# Reading side-chain changes in a minibinder against a toxin

Target, a toxin or possibly one domain of it: MNSSFRITPRAASDLRDIAGYTLMTWGRKQRDDYLRELDKRFNWLAENPTRGKPREDIREGYRSYSQGSHVIFYLVRDTCIDIIGVLHQRMDVLSYFDESDQ

Starting design, a 91-residue minibinder: SVMKDIKKIQSYMAQAKEILDKAAAKGAYEFAEELMKKFMMLAFDLLALKQEAKRAGDLESVADDVKALKKKVKKELKELKKAAKKEEAAQ

Co-folded model of the target and the binder:
Amino acid sequence: MNSSFRITPRAASDLRDIAGYTLMTWGRKQRDDYLRELDKRFNWLAENPTRGKPREDIREGYRSYSQGSHVIFYLVRDTCIDIIGVLHQRMDVLSYFDESDQ
Amino acid sequence: SVMKDIKKIQSYMAQAKEILDKAAAKGAYEFAEELMKKFMMLAFDLLALKQEAKRAGDLESVADDVKALKKKVKKELKELKKAAKKEEAAQ
């Protein structure tokens, strides 16, 4: 398994929202620290792709892993993982993933 | 009301931020950083509840959760005030 990750457009939008909110409410250092911890986790999941919880309840091949206030959703590919969502732990997961397929 | 509770949570968060910014300015970086993370996560919880209410078109749909969050943030602010006094006295 390749130990790299890619970020889908939707997950990138999630990260931009997290970054903006954190910057506005708590400042640059808190934003940078939180995003750094997420980045560390993305790399760790790329190296350990089976350590996340299977989420076949959403769609075949989906996995999740909790980080801070958020849950990272990813899909294991041949040579990397795709980060497909970074959702707050209170969000309705099924609604989130159905949204753009309609 | 739910909106009154939201405003109270925001007020508690502002008080916490002021205390933690002062602690960091006085060199208590580890103390301030760890507690800032805790309050930042509570702030994410509030944002998520507001987004849920907006999606539902019904602020009352999150009333119990907002009330519970208010209690939690108030408790954490009380503990922060105690810890900040202790940190300052250890100077």

The site on the toxin combined a helical surface, carrying Ile18, Tyr21, Thr22, Thr25, Trp26, Gln30 and Tyr34, with strand and loop residues including Ser69, His70, His88 and Arg90. The starting binder met it mainly through helix 2, with further contacts from Lys17 in helix 1 and Asp65 in helix 3.

None of these binders was made or assayed, so all structures and binding effects are computed predictions.

## Design 1: M40H

Met40, in the binder's helix 2, lay against target Thr22, Trp26, Gln30 and Tyr34. Changing it to histidine gave a predicted loss relative to the starting design. The complex could not be modelled reliably, leaving the new contacts unknown. A rigid, polar imidazole may have been a poor substitute for a flexible, hydrophobic chain among the target's aromatic rings.

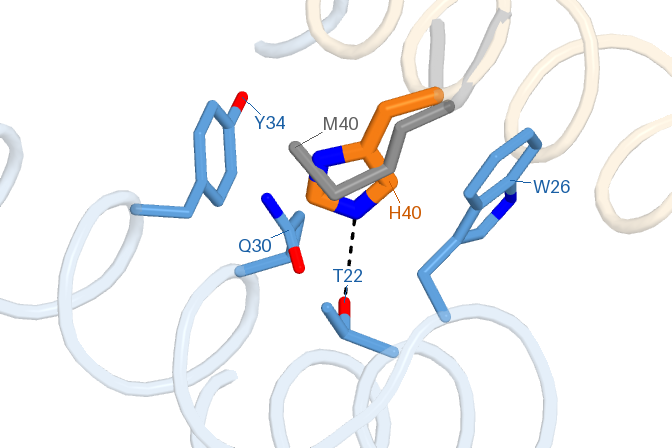
M40H with target Thr22, Trp26, Gln30 and Tyr34, showing the old side chain in gray, the new one in orange and target residues in blue. In every panel, a dashed line is a polar contact in that particular model; only those that persist from model to model count as bonds in the text.

## Design 2: L49N

Binder Leu49, further along helix 2, rested on target Arg90 and was changed to asparagine. The predicted effect was negative, and the starting design stayed ahead. There was no trustworthy structure to inspect, but leucine can cover the hydrocarbon part of an arginine side chain, which a short, polar amide would probably do less well.

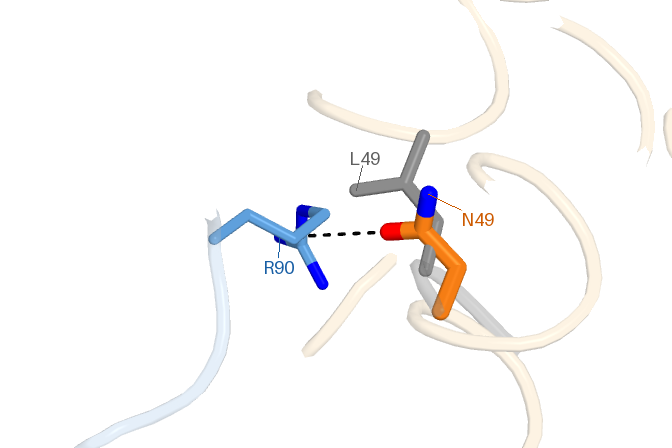
L49N beside target Arg90.

## Design 3: K17R

In binder helix 1, Lys17 touched target Thr25 and Trp26. With arginine in its place, predicted affinity was about the same, and the change was not kept. The binder's placement was uncertain, although a neutral result seemed reasonable for an exchange between long, positively charged side chains.

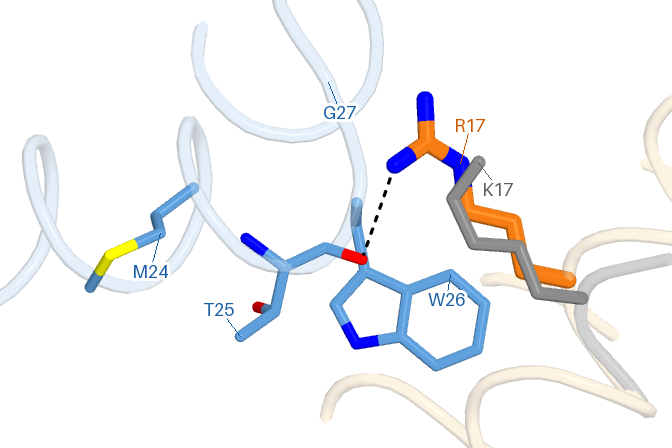
K17R near target Met24, Thr25, Trp26 and Gly27.

## Design 4: M13F

Binder Met13, also in helix 1, only grazed target Trp26. Phenylalanine here was predicted to strengthen binding, and this became the best design so far. Phe13 packed against Trp26, and binder Ala43 gained a contact with the same residue. The flat phenyl ring probably gave the indole a broader surface to rest on than methionine had.

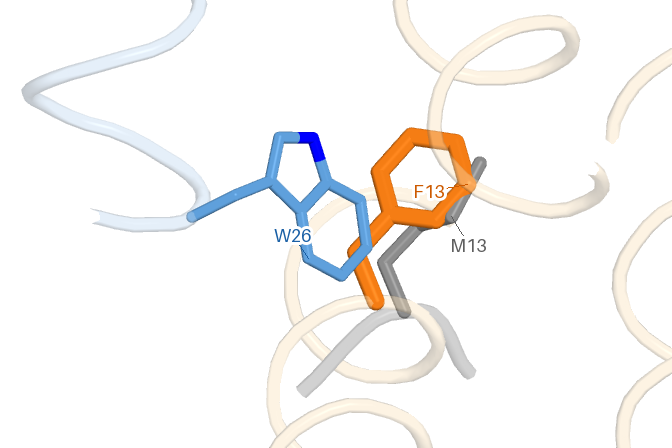
M13F next to target Trp26.

## Design 5: A43L

Ala43, in binder helix 2, sat against target Tyr21 and Trp26, with its backbone hydrogen-bonded to Tyr21. Changing it to leucine produced a large predicted loss against the best design so far, so alanine stayed. No dependable binding geometry emerged. With the backbone so close to the target, there may have been too little room for leucine.

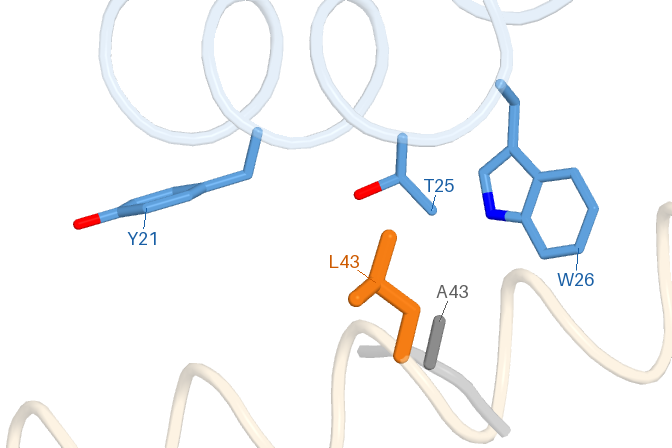
A43L among target Tyr21, Thr25 and Trp26.

## Design 6: D45E

Binder Asp45, in helix 2, formed a hydrogen bond with target His88. Lengthening it to glutamate made predicted affinity much higher, and the change was carried forward with Phe13.

Glu45 traded the hydrogen bond for a salt bridge with target Arg90, while binder Met41 lost its packing against target Gly68. Both acids carry the same charge, so reach was the likely difference: an extra methylene could have brought the carboxylate within range of a positive partner.

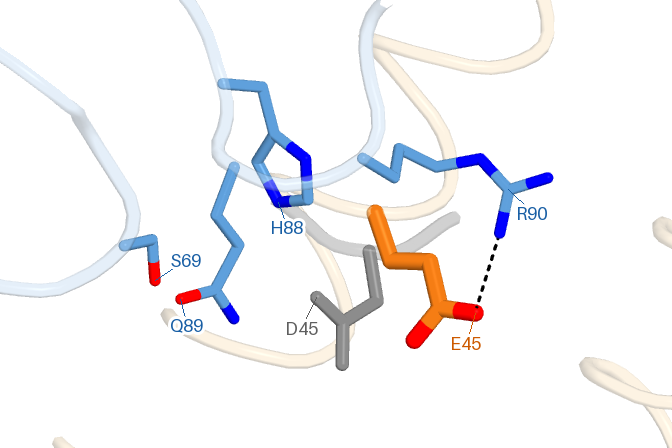
D45E with target Ser69, His88, Gln89 and Arg90.

## Design 7: L47Y

Leu47, in binder helix 2, leaned on target Tyr21. A tyrosine there was expected to hurt binding badly and was not kept. The modelling did not settle on a reliable arrangement, so it was only a guess that the longer, stiffer side chain fitted poorly beside Tyr21.

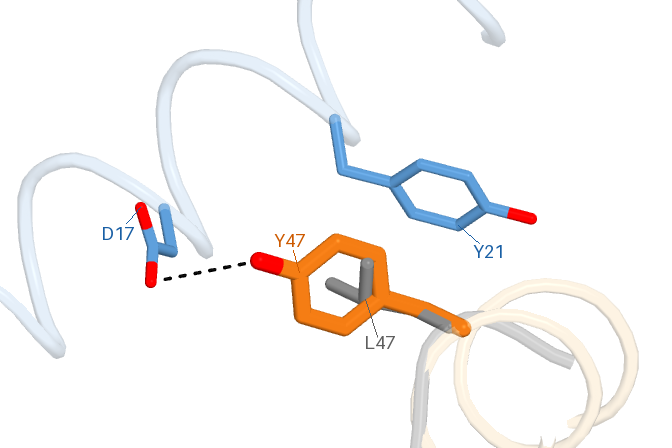
L47Y near target Asp17 and Tyr21.

## Design 8: F39Y

Binder Phe39 contacted target Trp26 from helix 2. The change to tyrosine, which added only a hydroxyl, was predicted to weaken binding and was dropped. Tyr39 still touched Trp26, and binder Phe44 gained a contact with target Thr22, so the contacts did not explain the loss. The hydroxyl may have been partly shielded from water without finding a partner.

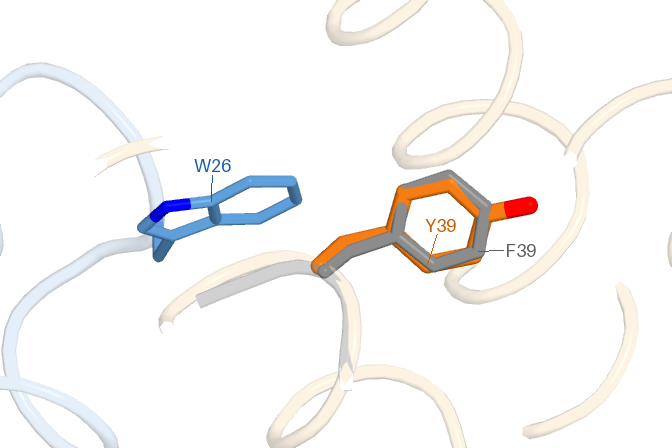
F39Y beside target Trp26.

## Design 9: F39W

The same binder residue, Phe39, lying against target Trp26, was next changed to tryptophan. The result was a predicted gain, and Trp39 joined Phe13 and Glu45 in the best design so far. Its partner was still Trp26. An indole offers more aromatic surface, whereas tyrosine mainly adds a polar tip, which could account for their opposite effects.

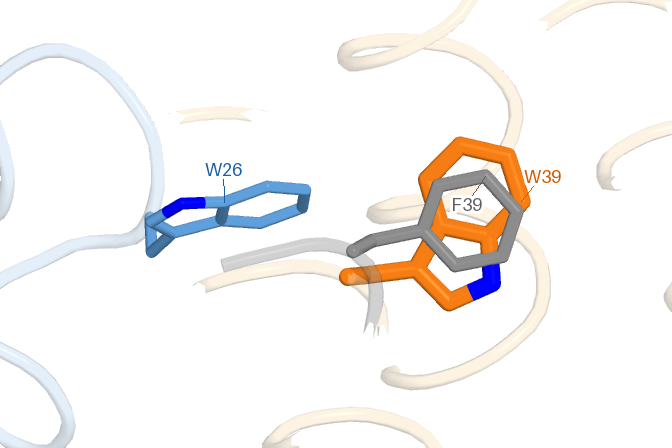
F39W beside target Trp26.

## Design 10: F13W

By this point, Phe13 in binder helix 1 touched both Thr25 and Trp26 of the target. With tryptophan there, predicted affinity was much lower, and phenylalanine stayed. Trp13 held those contacts and also reached target Tyr21, while binder Met40 picked up target Thr22. The added contacts gave no explanation for the loss, though the larger ring may have strained the fit.

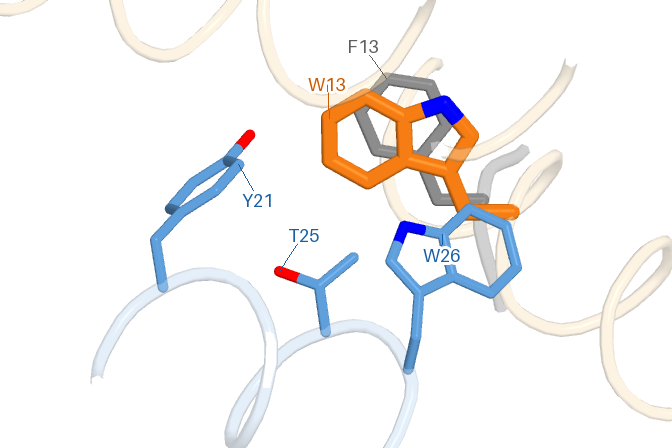
F13W with target Tyr21, Thr25 and Trp26.

## Design 11: F13I

Isoleucine was then tried in place of binder Phe13, against target Thr25 and Trp26. The predicted effect was strongly negative, leaving the best design so far unchanged. Ile13 kept the Trp26 contact but no longer reached Thr25. Since methionine, tryptophan and isoleucine all trailed phenylalanine, this position seemed to depend on the size and shape of the side chain as well as its hydrophobicity.

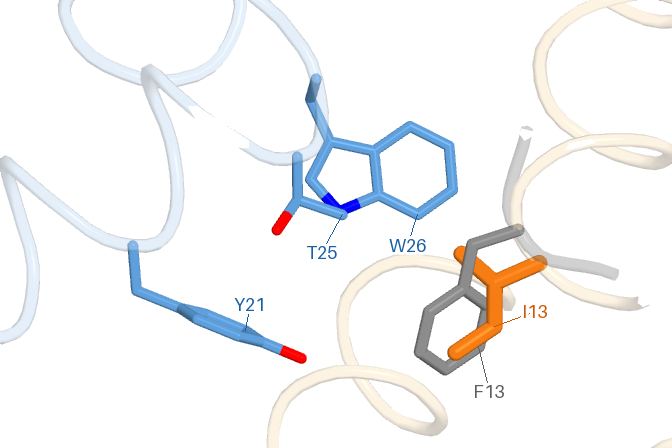
F13I with target Tyr21, Thr25 and Trp26.

## Design 12: M41A

Met41, in binder helix 2, made only marginal contact with target Ser69. Trimming it to alanine was expected to help, and this became the best design so far. Ala41 was just as marginally engaged with Ser69, so the contacts did not account for the gain. Alanine favors helices, and it may have been useful to shed a flexible side chain that contributed little.

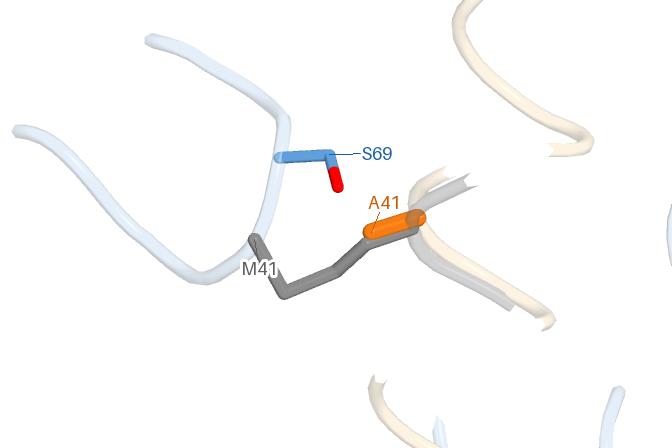
M41A near target Ser69.

## Design 13: M40F

Binder Met40, now packed against target Trp26, Gln30 and Tyr34, was changed to phenylalanine. This brought a large predicted loss, and methionine was retained.

Phe40 kept those partners and added target Thr22. Elsewhere, binder Phe44, Leu47 and Arg55 gained contacts with target Thr22, Ile18 and Tyr96, respectively. However, binder Phe13 came away from target Trp26, and binder Phe44 from target Tyr21. The rigid ring apparently shifted the interface at the cost of aromatic packing. Together with the histidine result, this suggested that methionine's flexibility mattered.

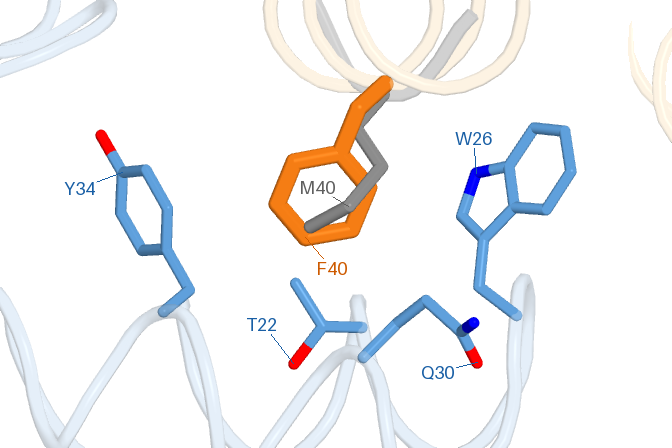
M40F among target Thr22, Trp26, Gln30 and Tyr34.

## Design 14: L47Y

Binder Leu47, still resting on target Tyr21, was again changed to tyrosine, this time with Trp39 and Ala41 present. Predicted affinity was lower than for the best design so far, and leucine stayed. Tyr47 maintained the Tyr21 contact, and binder Met40 and Phe44 both reached target Thr22, but binder Gln51 lost its hydrogen bond to target Asp17. The bulkier ring may have disturbed this neighbor, one helical turn away.

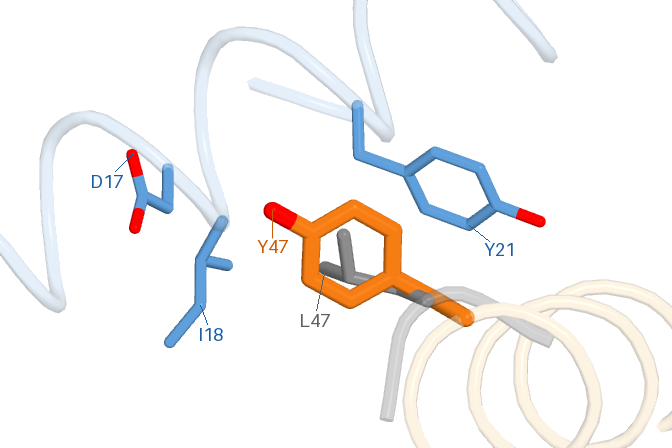
L47Y with target Asp17, Ile18 and Tyr21.

## Design 15: A43G

Changing binder Ala43 to glycine removed the methyl group from a residue that touched target Tyr21 and Trp26. Predicted binding was essentially unchanged, and alanine was kept. Gly43 preserved the backbone hydrogen bond to Tyr21 but lost the packing, and binder Phe44 also lost contact with Tyr21. Being small seemed to matter more here than anything the methyl touched.

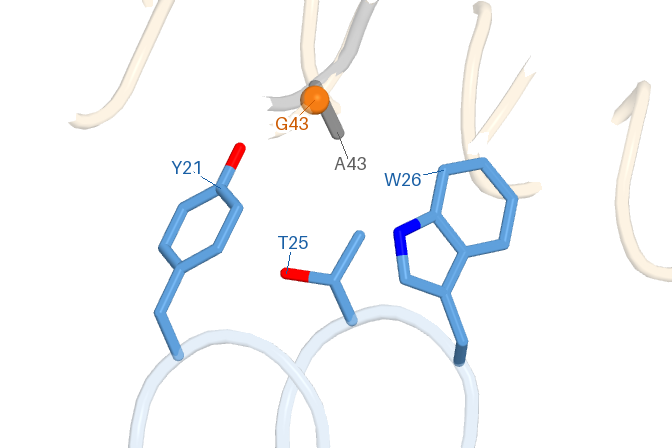
A43G near target Tyr21, Thr25 and Trp26.

## Design 16: Q51K

Gln51, in binder helix 2, was hydrogen-bonded to target Asp17. The predicted effect of lysine there was neutral, so it was not carried forward. Lys51 formed salt bridges with target Asp14 and Asp17, while the bridge between binder Arg55 and target Glu99 disappeared. These effects may have cancelled, and salt bridges exposed to water often contribute little.

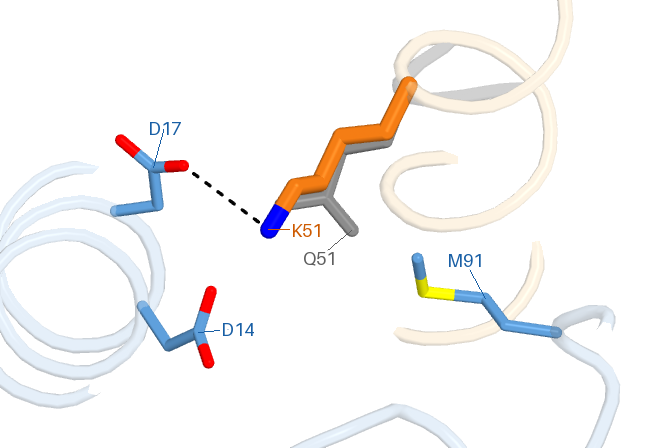
Q51K with target Asp14, Asp17 and Met91.

## Design 17: R55F

Binder Arg55, late in helix 2, lay against target Glu99 and formed a salt bridge with it. Phenylalanine gave neither a clear predicted gain nor a loss, and arginine stayed. Phe55 rested on target Ser95 and Tyr96 instead, so the new packing plausibly made up for the missing charge pair.

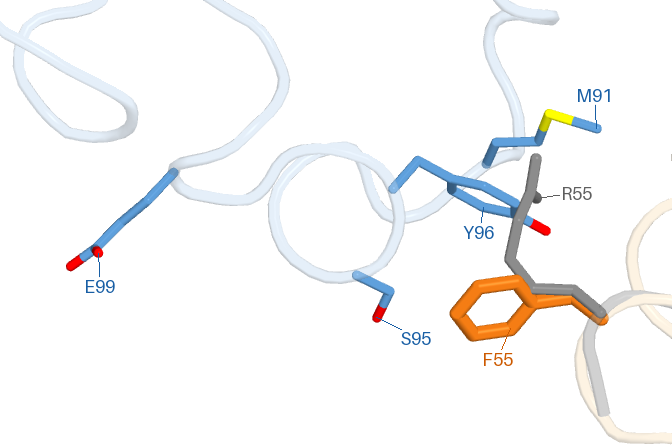
R55F near target Met91, Ser95, Tyr96 and Glu99.

## Design 18: A43I

Binder Ala43, with its backbone hydrogen bond to target Tyr21 and its packing against Tyr21 and Trp26, was changed to isoleucine. This was predicted to weaken binding and was not adopted.

Ile43 kept those interactions and added target Thr22 and Thr25. Binder Lys17 gained a hydrogen bond to the backbone of target Trp26, and binder Met40 reached Thr22. Yet binder Phe13 and Phe44 lost their contacts with Trp26 and Tyr21, respectively, as they had with M40F. The branched side chain probably wedged into a tight space and displaced its neighbors, consistent with the leucine and glycine results.

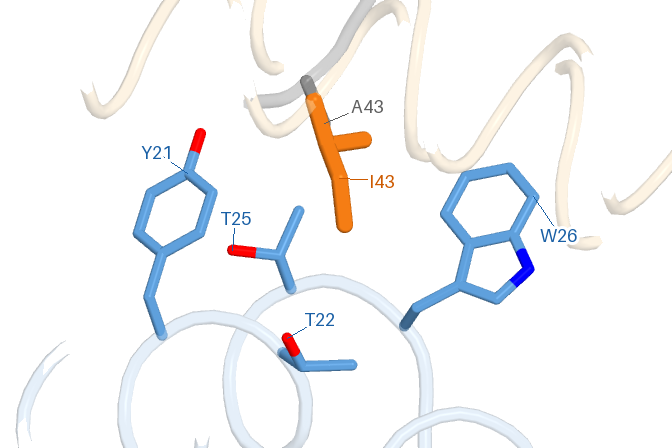
A43I among target Tyr21, Thr22, Thr25 and Trp26.

## The best design overall

Design 12 came out on top, with this sequence: SVMKDIKKIQSYFAQAKEILDKAAAKGAYEFAEELMKKWMALAFELLALKQEAKRAGDLESVADDVKALKKKVKKELKELKKAAKKEEAAQ

It carried M13F, F39W, M41A and D45E. Its predicted affinity was much higher than that of the starting design, and its interface was modelled with confidence.

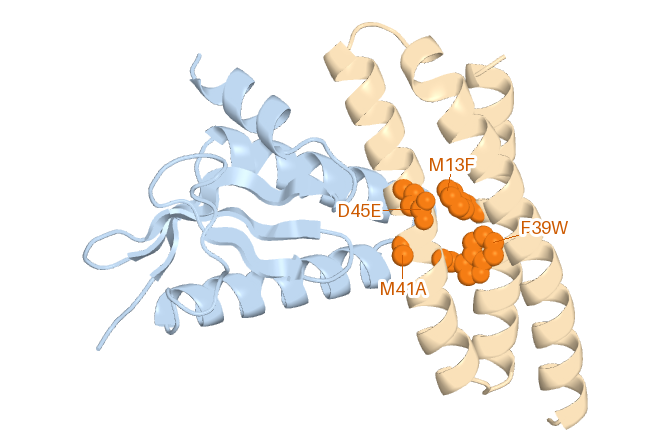
The whole final complex, with the target in pale blue, the binder in pale orange and the side chains that differ from the start as orange spheres.

## What the predictions favored against this toxin

The predictions favored a closely fitted hydrophobic surface around target Trp26 and Tyr21. Binder Phe13, Lys17, Met36, Trp39, Met40 and Ala43 surrounded Trp26, while Ala43, Phe44 and Leu47 covered Tyr21. Phe44, which was never varied, also reached target Ile18, Tyr34, Ser69 and His70. Among the side chains tried, the preferences were phenylalanine at binder position 13, tryptophan at 39, flexible methionine at 40, alanine at 41, a very small residue at 43 and leucine at 47.

Around target Arg90, the favored surface combined acidic residues with nonpolar packing from binder Ala48 and Leu49. Glutamate was strongly preferred to aspartate at position 45, although its salt bridge was not seen in the final model, where binder Glu52 and Asp65 paired with Arg90. Binder positions 51 and 55 each tolerated a different chemistry without a predicted benefit.

The predictions argued against bulk at binder position 43, histidine or phenylalanine at 40, tryptophan or isoleucine at 13, tyrosine at 39 or 47, and asparagine at 49. Several of those changes added contacts and still lowered predicted affinity, so preserving the fit around the target's aromatic rings appeared to matter more than touching additional residues.